# Fitting a nanobody to a deazaflavin-dependent nitroreductase

How do you grip a surface that is partly oily and partly polar? Our site, on a deazaflavin-dependent nitroreductase from Actinomycetes, sets hydrophobic side chains among charged ones and offers backbone groups for hydrogen bonding. A binder has to cover the first while making up for the water it strips from the rest. Everything we conclude here, about structures and binding alike, comes from computation rather than measurement.

Here is the target: MAYLRIDGKLIVIGSFAGADVNPAWVHNLRANPAAHVEIGTESFDVIARELPPAERDAAFPKITAAAPGFGDYQAKTTRVIPLFELQPTN

And here is our starting nanobody: QVQLQESGGGLVQAGGSLRLSCAASGSSIRNALAGWYRQAPGKQREFVAISNQYMKIYAGSVKGRFTISRDNAKNTVYLQMNSLEPEDTAVYYCNVLNSRGEYWGQGTQVTVSA

Predicted structure:
Amino acid sequence: MAYLRIDGKLIVIGSFAGADVNPAWVHNLRANPAAHVEIGTESFDVIARELPPAERDAAFPKITAAAPGFGDYQAKTTRVIPLFELQPTN
Amino acid sequence: QVQLQESGGGLVQAGGSLRLSCAASGSSIRNALAGWYRQAPGKQREFVAISNQYMKIYAGSVKGRFTISRDNAKNTVYLQMNSLEPEDTAVYYCNVLNSRGEYWGQGTQVTVSA
Repeated sequence: MAYLRIDGKLIVIGSFAGADVNPAWVHNLRANPAAHVEIGTESFDVIARELPPAERDAAFPKITAAAPGFGDYQAKTTRVIPLFELQPTN
Repeated sequence: QVQLQESGGGLVQAGGSLRLSCAASGSSIRNALAGWYRQAPGKQREFVAISNQYMKIYAGSVKGRFTISRDNAKNTVYLQMNSLEPEDTAVYYCNVLNSRGEYWGQGTQVTVSA
């Protein structure tokens, strides 16, 4: 699991290297999207939103520029690697 | 190849604390995503907490009460559970995800009585 900040949004990548299946955390985050995140010294509550295909495709160039290995992982599998935006809640 | 051994479950009164341990063998957890899931009777398995060396993610229901940590020298991941509630009653499973696969422990029962 890797994360990026893109256009002020926190994106987590549902990578499992080049595996053909999603890891358990992807399935569970889809089912129960409310979470609390700690990164470094920051912490915040979020709702996880899986990016729809059009939005994922539009974000792809920014993601591969920031995380070059993502393109390699996607190329190794026929599965679409899911992306989640972790949206902070008030 | 990776084997996970959970311990620390048991019976505790509401408001009490337990610390779960998951000792891994066969591979290092240093660069792995490791964490805890739980399953109550009649419910689907749900995520509790996961971490790697950079971030931790907790289910909203355990925020502020549960803390995930790891000891790389002992190849062990921990879940400190404070302010336990009867709704926390479940079998707790350790999970490790690395480049080779996803691995599960056998589970340890946590029972919280009123």

We number each chain sequentially, without an antibody numbering scheme. At the outset, the binder's CDR2 runs along the target's strand at His36 and Glu38, its framework meets the helix bearing Ala24, Trp25 and Asn28, and its CDR3 reaches Phe16 and Pro23. Each variant is built on the best design so far, which we call the parent.

## 1. Positions 33 and 54

Predicted binding after changing leucine 33 to tyrosine and tyrosine 54 to alanine is worse than the parent's. In CDR1, Leu33 rests against the target's Met1 and Trp25, whereas the larger tyrosine meets Phe16 instead. In CDR2, Ala54 touches the target's Tyr3, which the old ring only grazes. The binder's Ile50 and Asn52 also let go of Met1, so a weakened hold on that residue may be the cost.

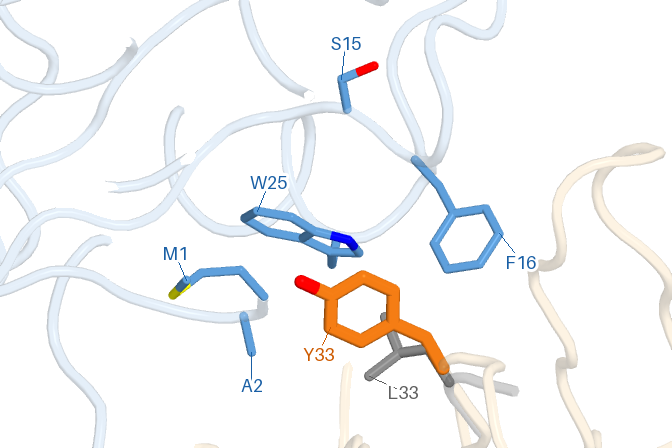
Leucine 33 to tyrosine near the target's Met1, Phe16 and Trp25, with the old side chain gray, the new one orange and target residues blue. Only one of the repeated predictions is pictured each time, with dashes for its possible hydrogen bonds; the discussion ignores those that don't recur across predictions.

## 2. Positions 33 and 54

The computed effect of leucine 33 to glutamate with tyrosine 54 to aspartate is favorable. Glu33 trades nonpolar contact for a hydrogen bond to the target's Trp25. Asp54 hydrogen-bonds to the target's Tyr3 and pairs its backbone with that of Gly40. Both target rings carry donors that suit a carboxylate, though we cannot divide the credit. This variant becomes the parent.

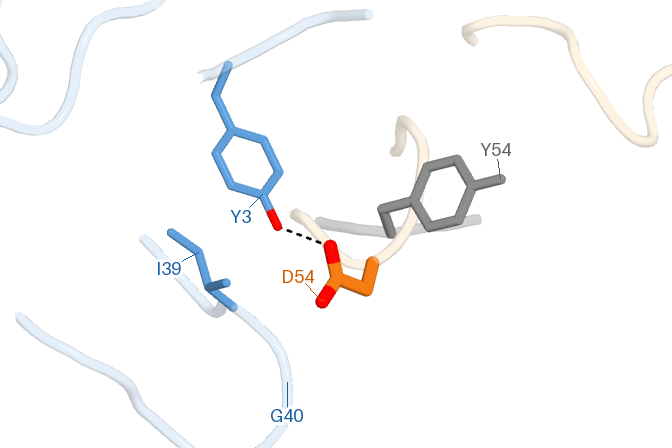
Tyrosine 54 to aspartate beside the target's Tyr3, Ile39 and Gly40.

## 3. Positions 50, 54 and 98

Isoleucine 50 to tryptophan, aspartate 54 to lysine and asparagine 98 to lysine: a worse binder, by prediction. Trp50 keeps the target's Trp25 and adds Met1, while position 98 in CDR3 remains peripheral. Lys54, however, forms neither the Tyr3 bond nor the Gly40 bond, a loss that plausibly outweighs the added contact.

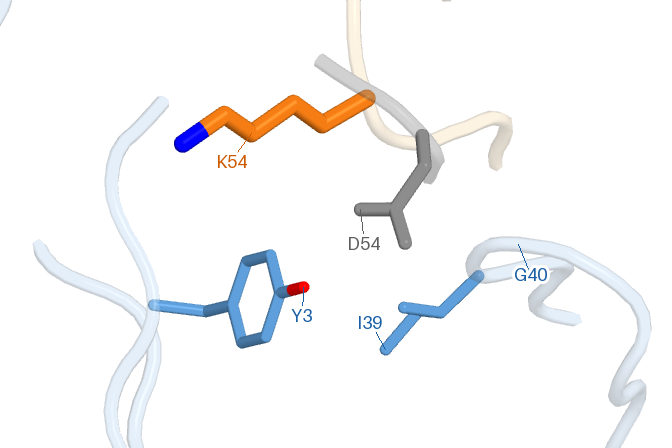
Aspartate 54 to lysine beside the target's Tyr3, Ile39 and Gly40.

## 4. Positions 56 and 99

With lysine 56 to asparagine and serine 99 to glutamate, modelled binding is on par with the parent's. Asn56 preserves the backbone pairing with the target's Glu38 and adds a further hydrogen bond to it. Glu99 settles against the target's Ala17, which serine only brushes. These additions bring no clear gain, perhaps because water serves such groups equally well, and we keep the parent.

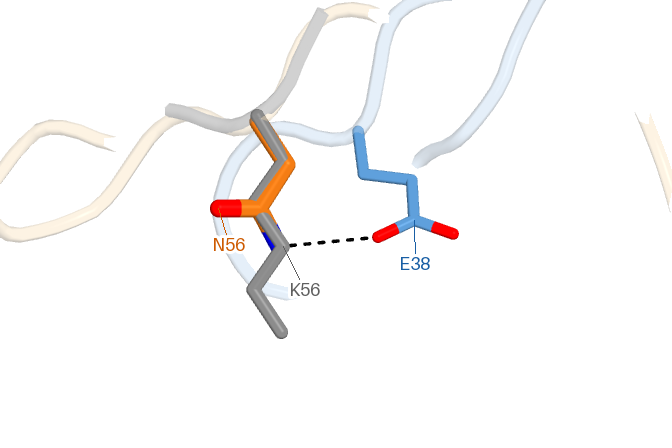
Lysine 56 to asparagine next to the target's Glu38.

## 5. Positions 54, 58 and 97

The effect of aspartate 54 to lysine, tyrosine 58 to glutamine and leucine 97 to tryptophan is predicted to be detrimental. Trp97 extends leucine's coverage of the target's Phe16 and Pro23 to Ala19 and Val21. But Lys54 again gives up the aspartate's bonds, Gln58 loses the ring's contact with the target's Glu38, and the binder's Glu102 releases the backbone of Ala24. A wider footprint apparently cannot make up for these losses.

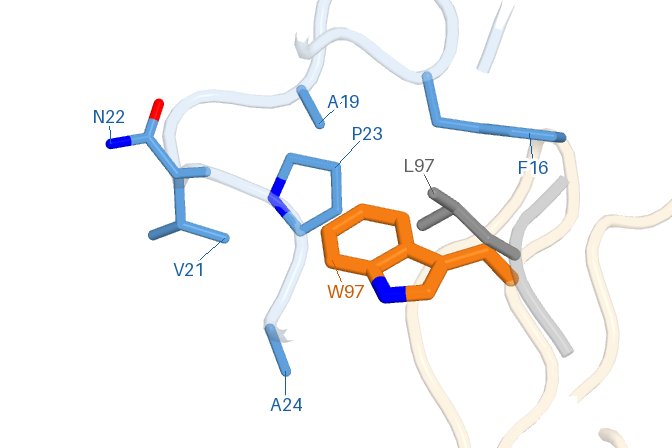
Leucine 97 to tryptophan among the target's Phe16, Ala19, Val21 and Pro23.

## 6. Positions 50 and 98

Isoleucine 50 to glycine and asparagine 98 to lysine: weaker predicted binding. Ile50 lies against the target's Trp25, and glycine has no side chain to offer that ring. Lys98, like the asparagine, hardly reaches Phe16. The lost hydrophobic contact is the likelier cause, although both variants carrying Lys98 have fared worse.

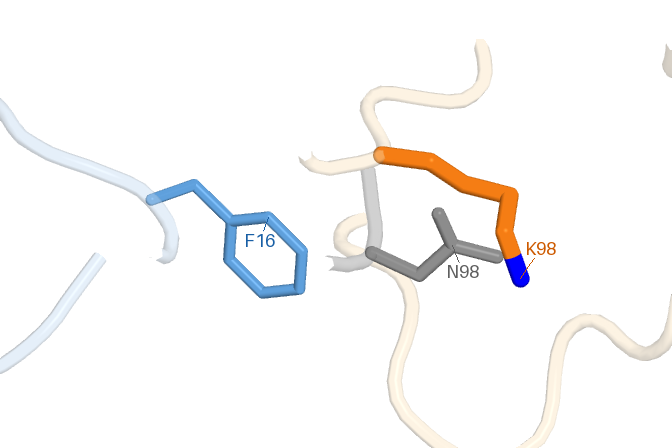
Asparagine 98 to lysine near the target's Phe16.

## 7. Positions 57 and 97

After isoleucine 57 to lysine and leucine 97 to isoleucine, binding is expected to be far worse than the parent's. Ile97 keeps the same partners, Phe16 and Pro23. Ile57 sits against the target's Ala35 and Val37, whereas lysine leaves Val37 and touches Met1. That puts a charge in nonpolar surroundings, which is probably expensive. Framework hydrogen bonds to the target's Asn28 disappear too.

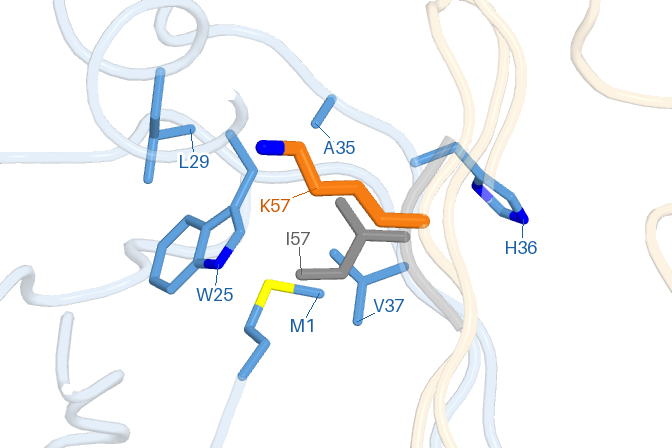
Isoleucine 57 to lysine near the target's Met1, Ala35 and Val37.

## 8. Positions 58 and 99

The modelled effect of tyrosine 58 to arginine with serine 99 to asparagine is unfavorable. Arg58 keeps the backbone pairing with the target's His36, adds another hydrogen bond there and forms a salt bridge with Glu38. Asn99 stays marginal. But the tyrosine's close fit over His36 and Glu38 is gone, as is the contact between the binder's Ile50 and the target's Trp25. An ion pair may be a poor substitute for a ring here.

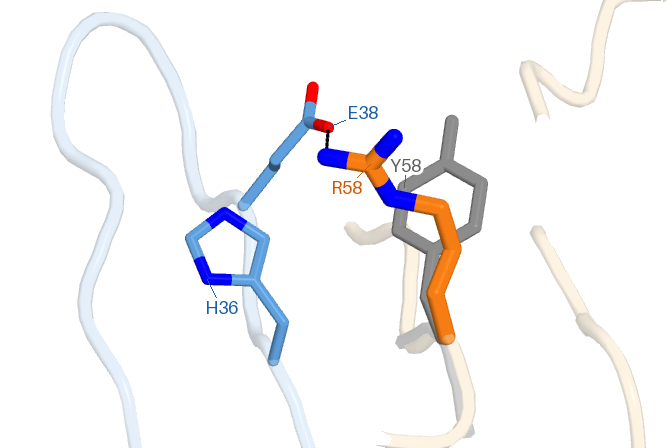
Tyrosine 58 to arginine beside the target's His36 and Glu38.

## 9. Positions 57 and 97

Isoleucine 57 to tyrosine and leucine 97 to isoleucine: a worse binder in the model. Tyr57 keeps the target's Ala35 and Val37 and reaches Met1, Leu29 and Leu86, but the binder's Asp54 loses its bond to Tyr3. Perhaps the bulk displaces CDR2. Variant 7 shares Ile97, so we can say that tyrosine is better tolerated at 57 than lysine, but not that Ile97 is harmless.

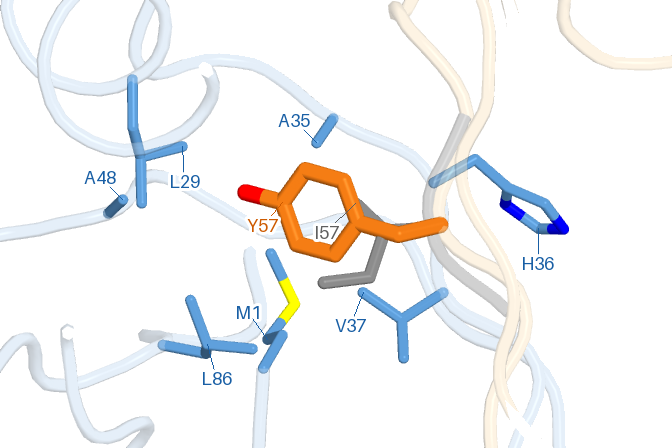
Isoleucine 57 to tyrosine among the target's Met1, Leu29, Ala35, Val37 and Leu86.

## 10. Positions 53, 55 and 98

Computed binding after glutamine 53 to tyrosine, methionine 55 to lysine and asparagine 98 to tryptophan falls far below the parent's. Position 53 makes no lasting contact either way, and Trp98 only skims Phe16. Met55 nestles among the target's Tyr3, Val12, Val37 and Ile39. Lysine loses both valines, and the neighboring Asp54 loses its bond to Tyr3. Charge in a hydrophobic patch is again our main suspect.

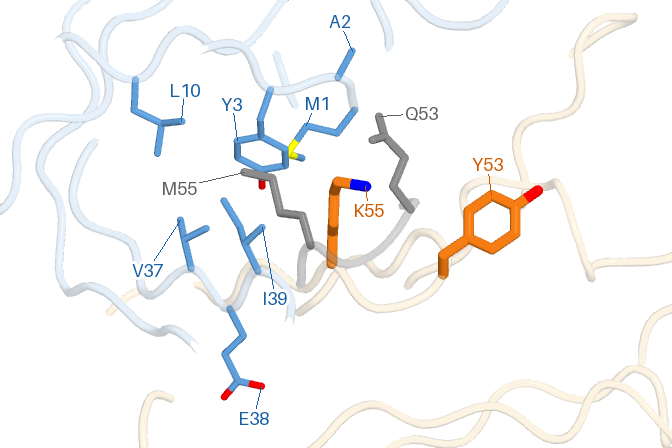
Methionine 55 to lysine and glutamine 53 to tyrosine, with the target's Tyr3, Val37 and Ile39.

## 11. Positions 53, 54 and 58

The predicted effect of glutamine 53 to tyrosine, aspartate 54 to glutamate and tyrosine 58 to histidine is detrimental. Tyr53 still finds no partner. Glu54 touches the target's Tyr3 but lacks the hydrogen bonds to it and to Gly40, suggesting that geometry matters more than charge. His58 keeps the backbone pairing with His36 but loses the tyrosine's snug fit against His36 and Glu38.

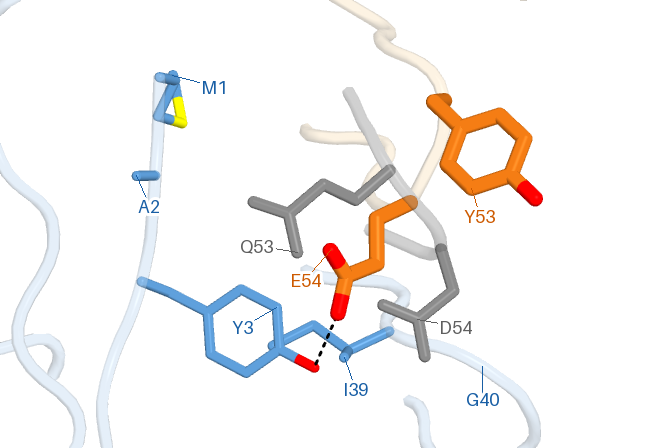
Aspartate 54 to glutamate and glutamine 53 to tyrosine, with the target's Tyr3, Ile39 and Gly40.

## 12. Positions 33 and 55

Glutamate 33 to threonine and methionine 55 to leucine: a better binder, as computed. Thr33 gives up the bond to the target's Trp25, instead touching Met1 and hydrogen-bonding to its backbone. Leu55 keeps Tyr3 and Ile39 and exchanges the valines for Met1, which the binder's Ile50 also regains. This gathering around Met1 may explain the gain. The bond from framework Arg45 to the target's Asn28, lost in many poorer variants, goes here too, so it seems dispensable. We carry both changes forward.

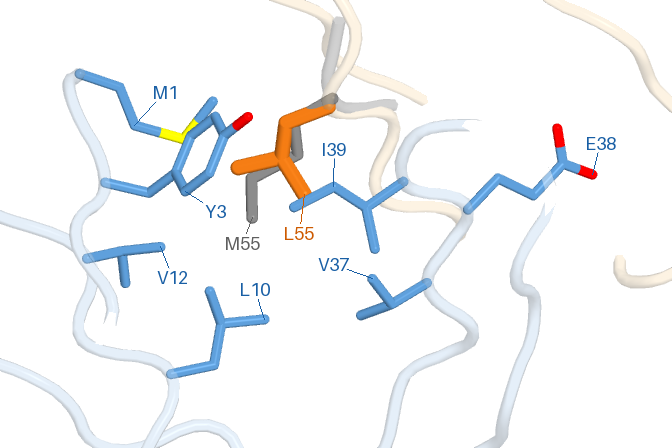
Methionine 55 to leucine among the target's Met1, Tyr3, Val12, Val37 and Ile39.

## 13. Positions 32, 54 and 102

With alanine 32 to serine, aspartate 54 to methionine and glutamate 102 to aspartate, predicted binding is worse than that of our new parent. Position 32 stays clear of the target. Met54 touches Tyr3 but forfeits the bonds to it and to Gly40. In CDR3, Asp102 keeps only the target's Phe16, losing Pro23 and Ala24, and is presumably too short to bond with the Ala24 backbone. Either loss could be responsible.

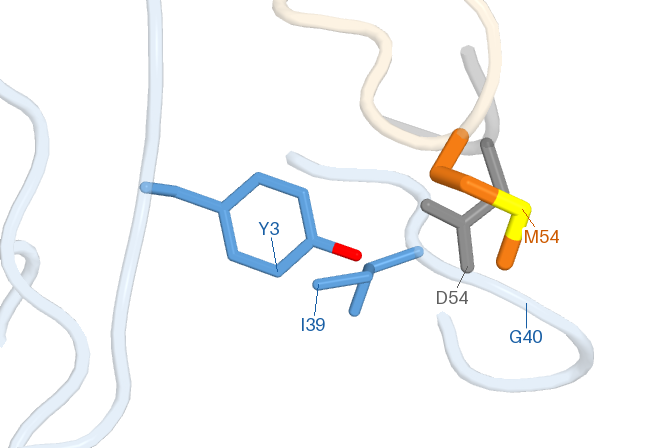
Aspartate 54 to methionine beside the target's Tyr3, Ile39 and Gly40.

## 14. Positions 54, 56 and 97

The effect of aspartate 54 to methionine, lysine 56 to asparagine and leucine 97 to methionine is unfavorable in the model. Met97 meets Phe16 and Pro23, as leucine does, and Asn56 again adds a bond to the target's Glu38. Met54 makes only glancing contact, so the missing bonds to Tyr3 and Gly40 are the most evident explanation.

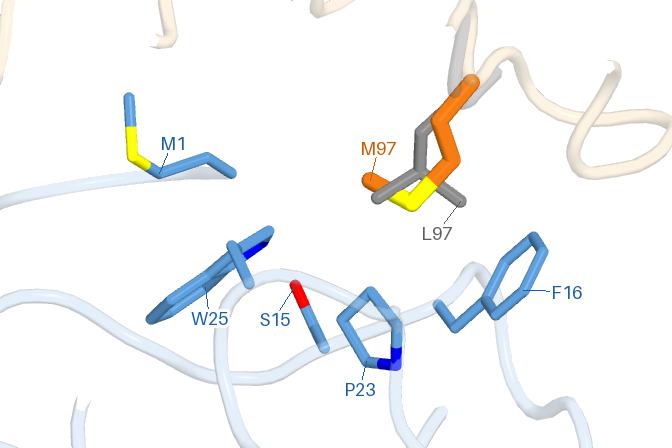
Leucine 97 to methionine near the target's Phe16 and Pro23.

## 15. Positions 52, 54 and 99

Asparagine 52 to leucine, aspartate 54 to isoleucine and serine 99 to glutamate: stronger predicted binding. Leu52 replaces a hydrogen bond to the target's Met1 backbone with nonpolar contact against Met1 and Tyr3. Ile54 gives up the Tyr3 bond but fits against Ile39 and Gly40, and it preserves the Gly40 backbone pairing. Glu99 scarcely meets Ala17, so the gain probably comes from CDR2. All three changes enter the parent.

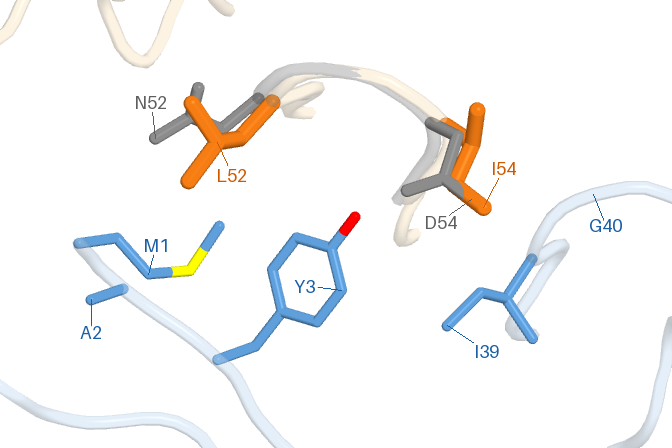
Aspartate 54 to isoleucine and asparagine 52 to leucine, with the target's Met1, Tyr3, Ile39 and Gly40.

## 16. Positions 54 and 102

Modelled binding after isoleucine 54 to valine and glutamate 102 to phenylalanine is far worse than the parent's. Valine is just one carbon smaller, yet it loses the fit against the target's Ile39 and the pairing with Gly40. Phe102 meets Phe16 but leaves Pro23 and Ala24, and its ring cannot replace the carboxylate's hydrogen bond. Weakening CDR2 and CDR3 together may account for the size of the drop.

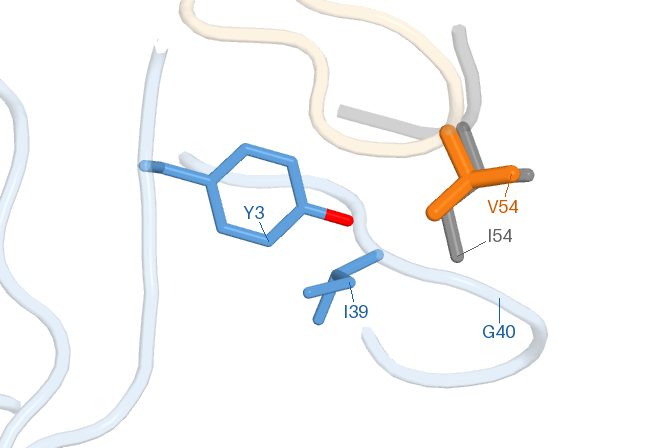
Isoleucine 54 to valine beside the target's Tyr3, Ile39 and Gly40.

## What this target wants

Our best design is variant 15, which differs from the start by Thr33, Leu52, Ile54, Leu55 and Glu99. It is predicted to bind far better than the starting nanobody, through a confidently modelled interface.

Here is its sequence: QVQLQESGGGLVQAGGSLRLSCAASGSSIRNATAGWYRQAPGKQREFVAISLQILKIYAGSVKGRFTISRDNAKNTVYLQMNSLEPEDTAVYYCNVLNERGEYWGQGTQVTVSA

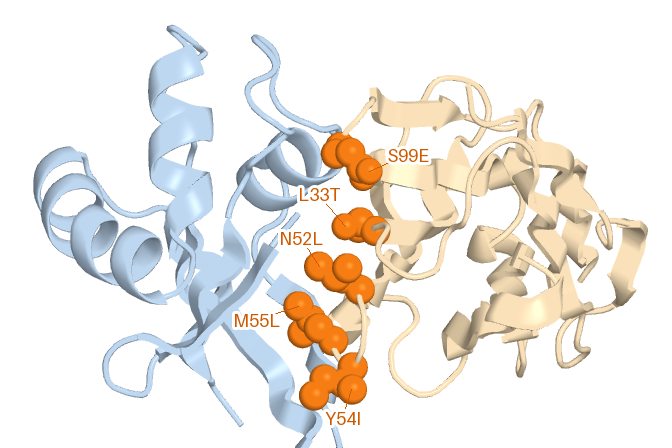
The final complex, with the target pale blue, the binder pale orange and side chains that differ from the start as orange spheres.

Because the changes come in groups, our lessons about single positions are inferences. The predictions favor aliphatic side chains at binder positions 50, 52, 54 and 55, covering the target's Met1, Tyr3, Trp25 and Ile39, with a small threonine at 33 bonding to the Met1 backbone. They also favor backbone pairing from binder positions 54, 56 and 58 to the target's Gly40, Glu38 and His36. At 54, fit seems to count more than polarity: aspartate and isoleucine both support the pairing, and the other residues tried do not.

Elsewhere, the predictions favor keeping Ile57, the ring of Tyr58, Leu97 against the target's Phe16 and Pro23, and Glu102 with its reach to the Ala24 backbone. The unchanged framework supplies the rest, with Tyr37, Arg45, Phe47 and Trp104 along the target's helix and Lys63 in a salt bridge with its Asp45.

Above all, the predictions argue against lysine at 55 or 57, and against shortening Ile54 while removing the carboxylate at 102. They give no encouragement to larger side chains at 53 or 98, or to adding contacts at the expense of the backbone bonds to Gly40 and Ala24.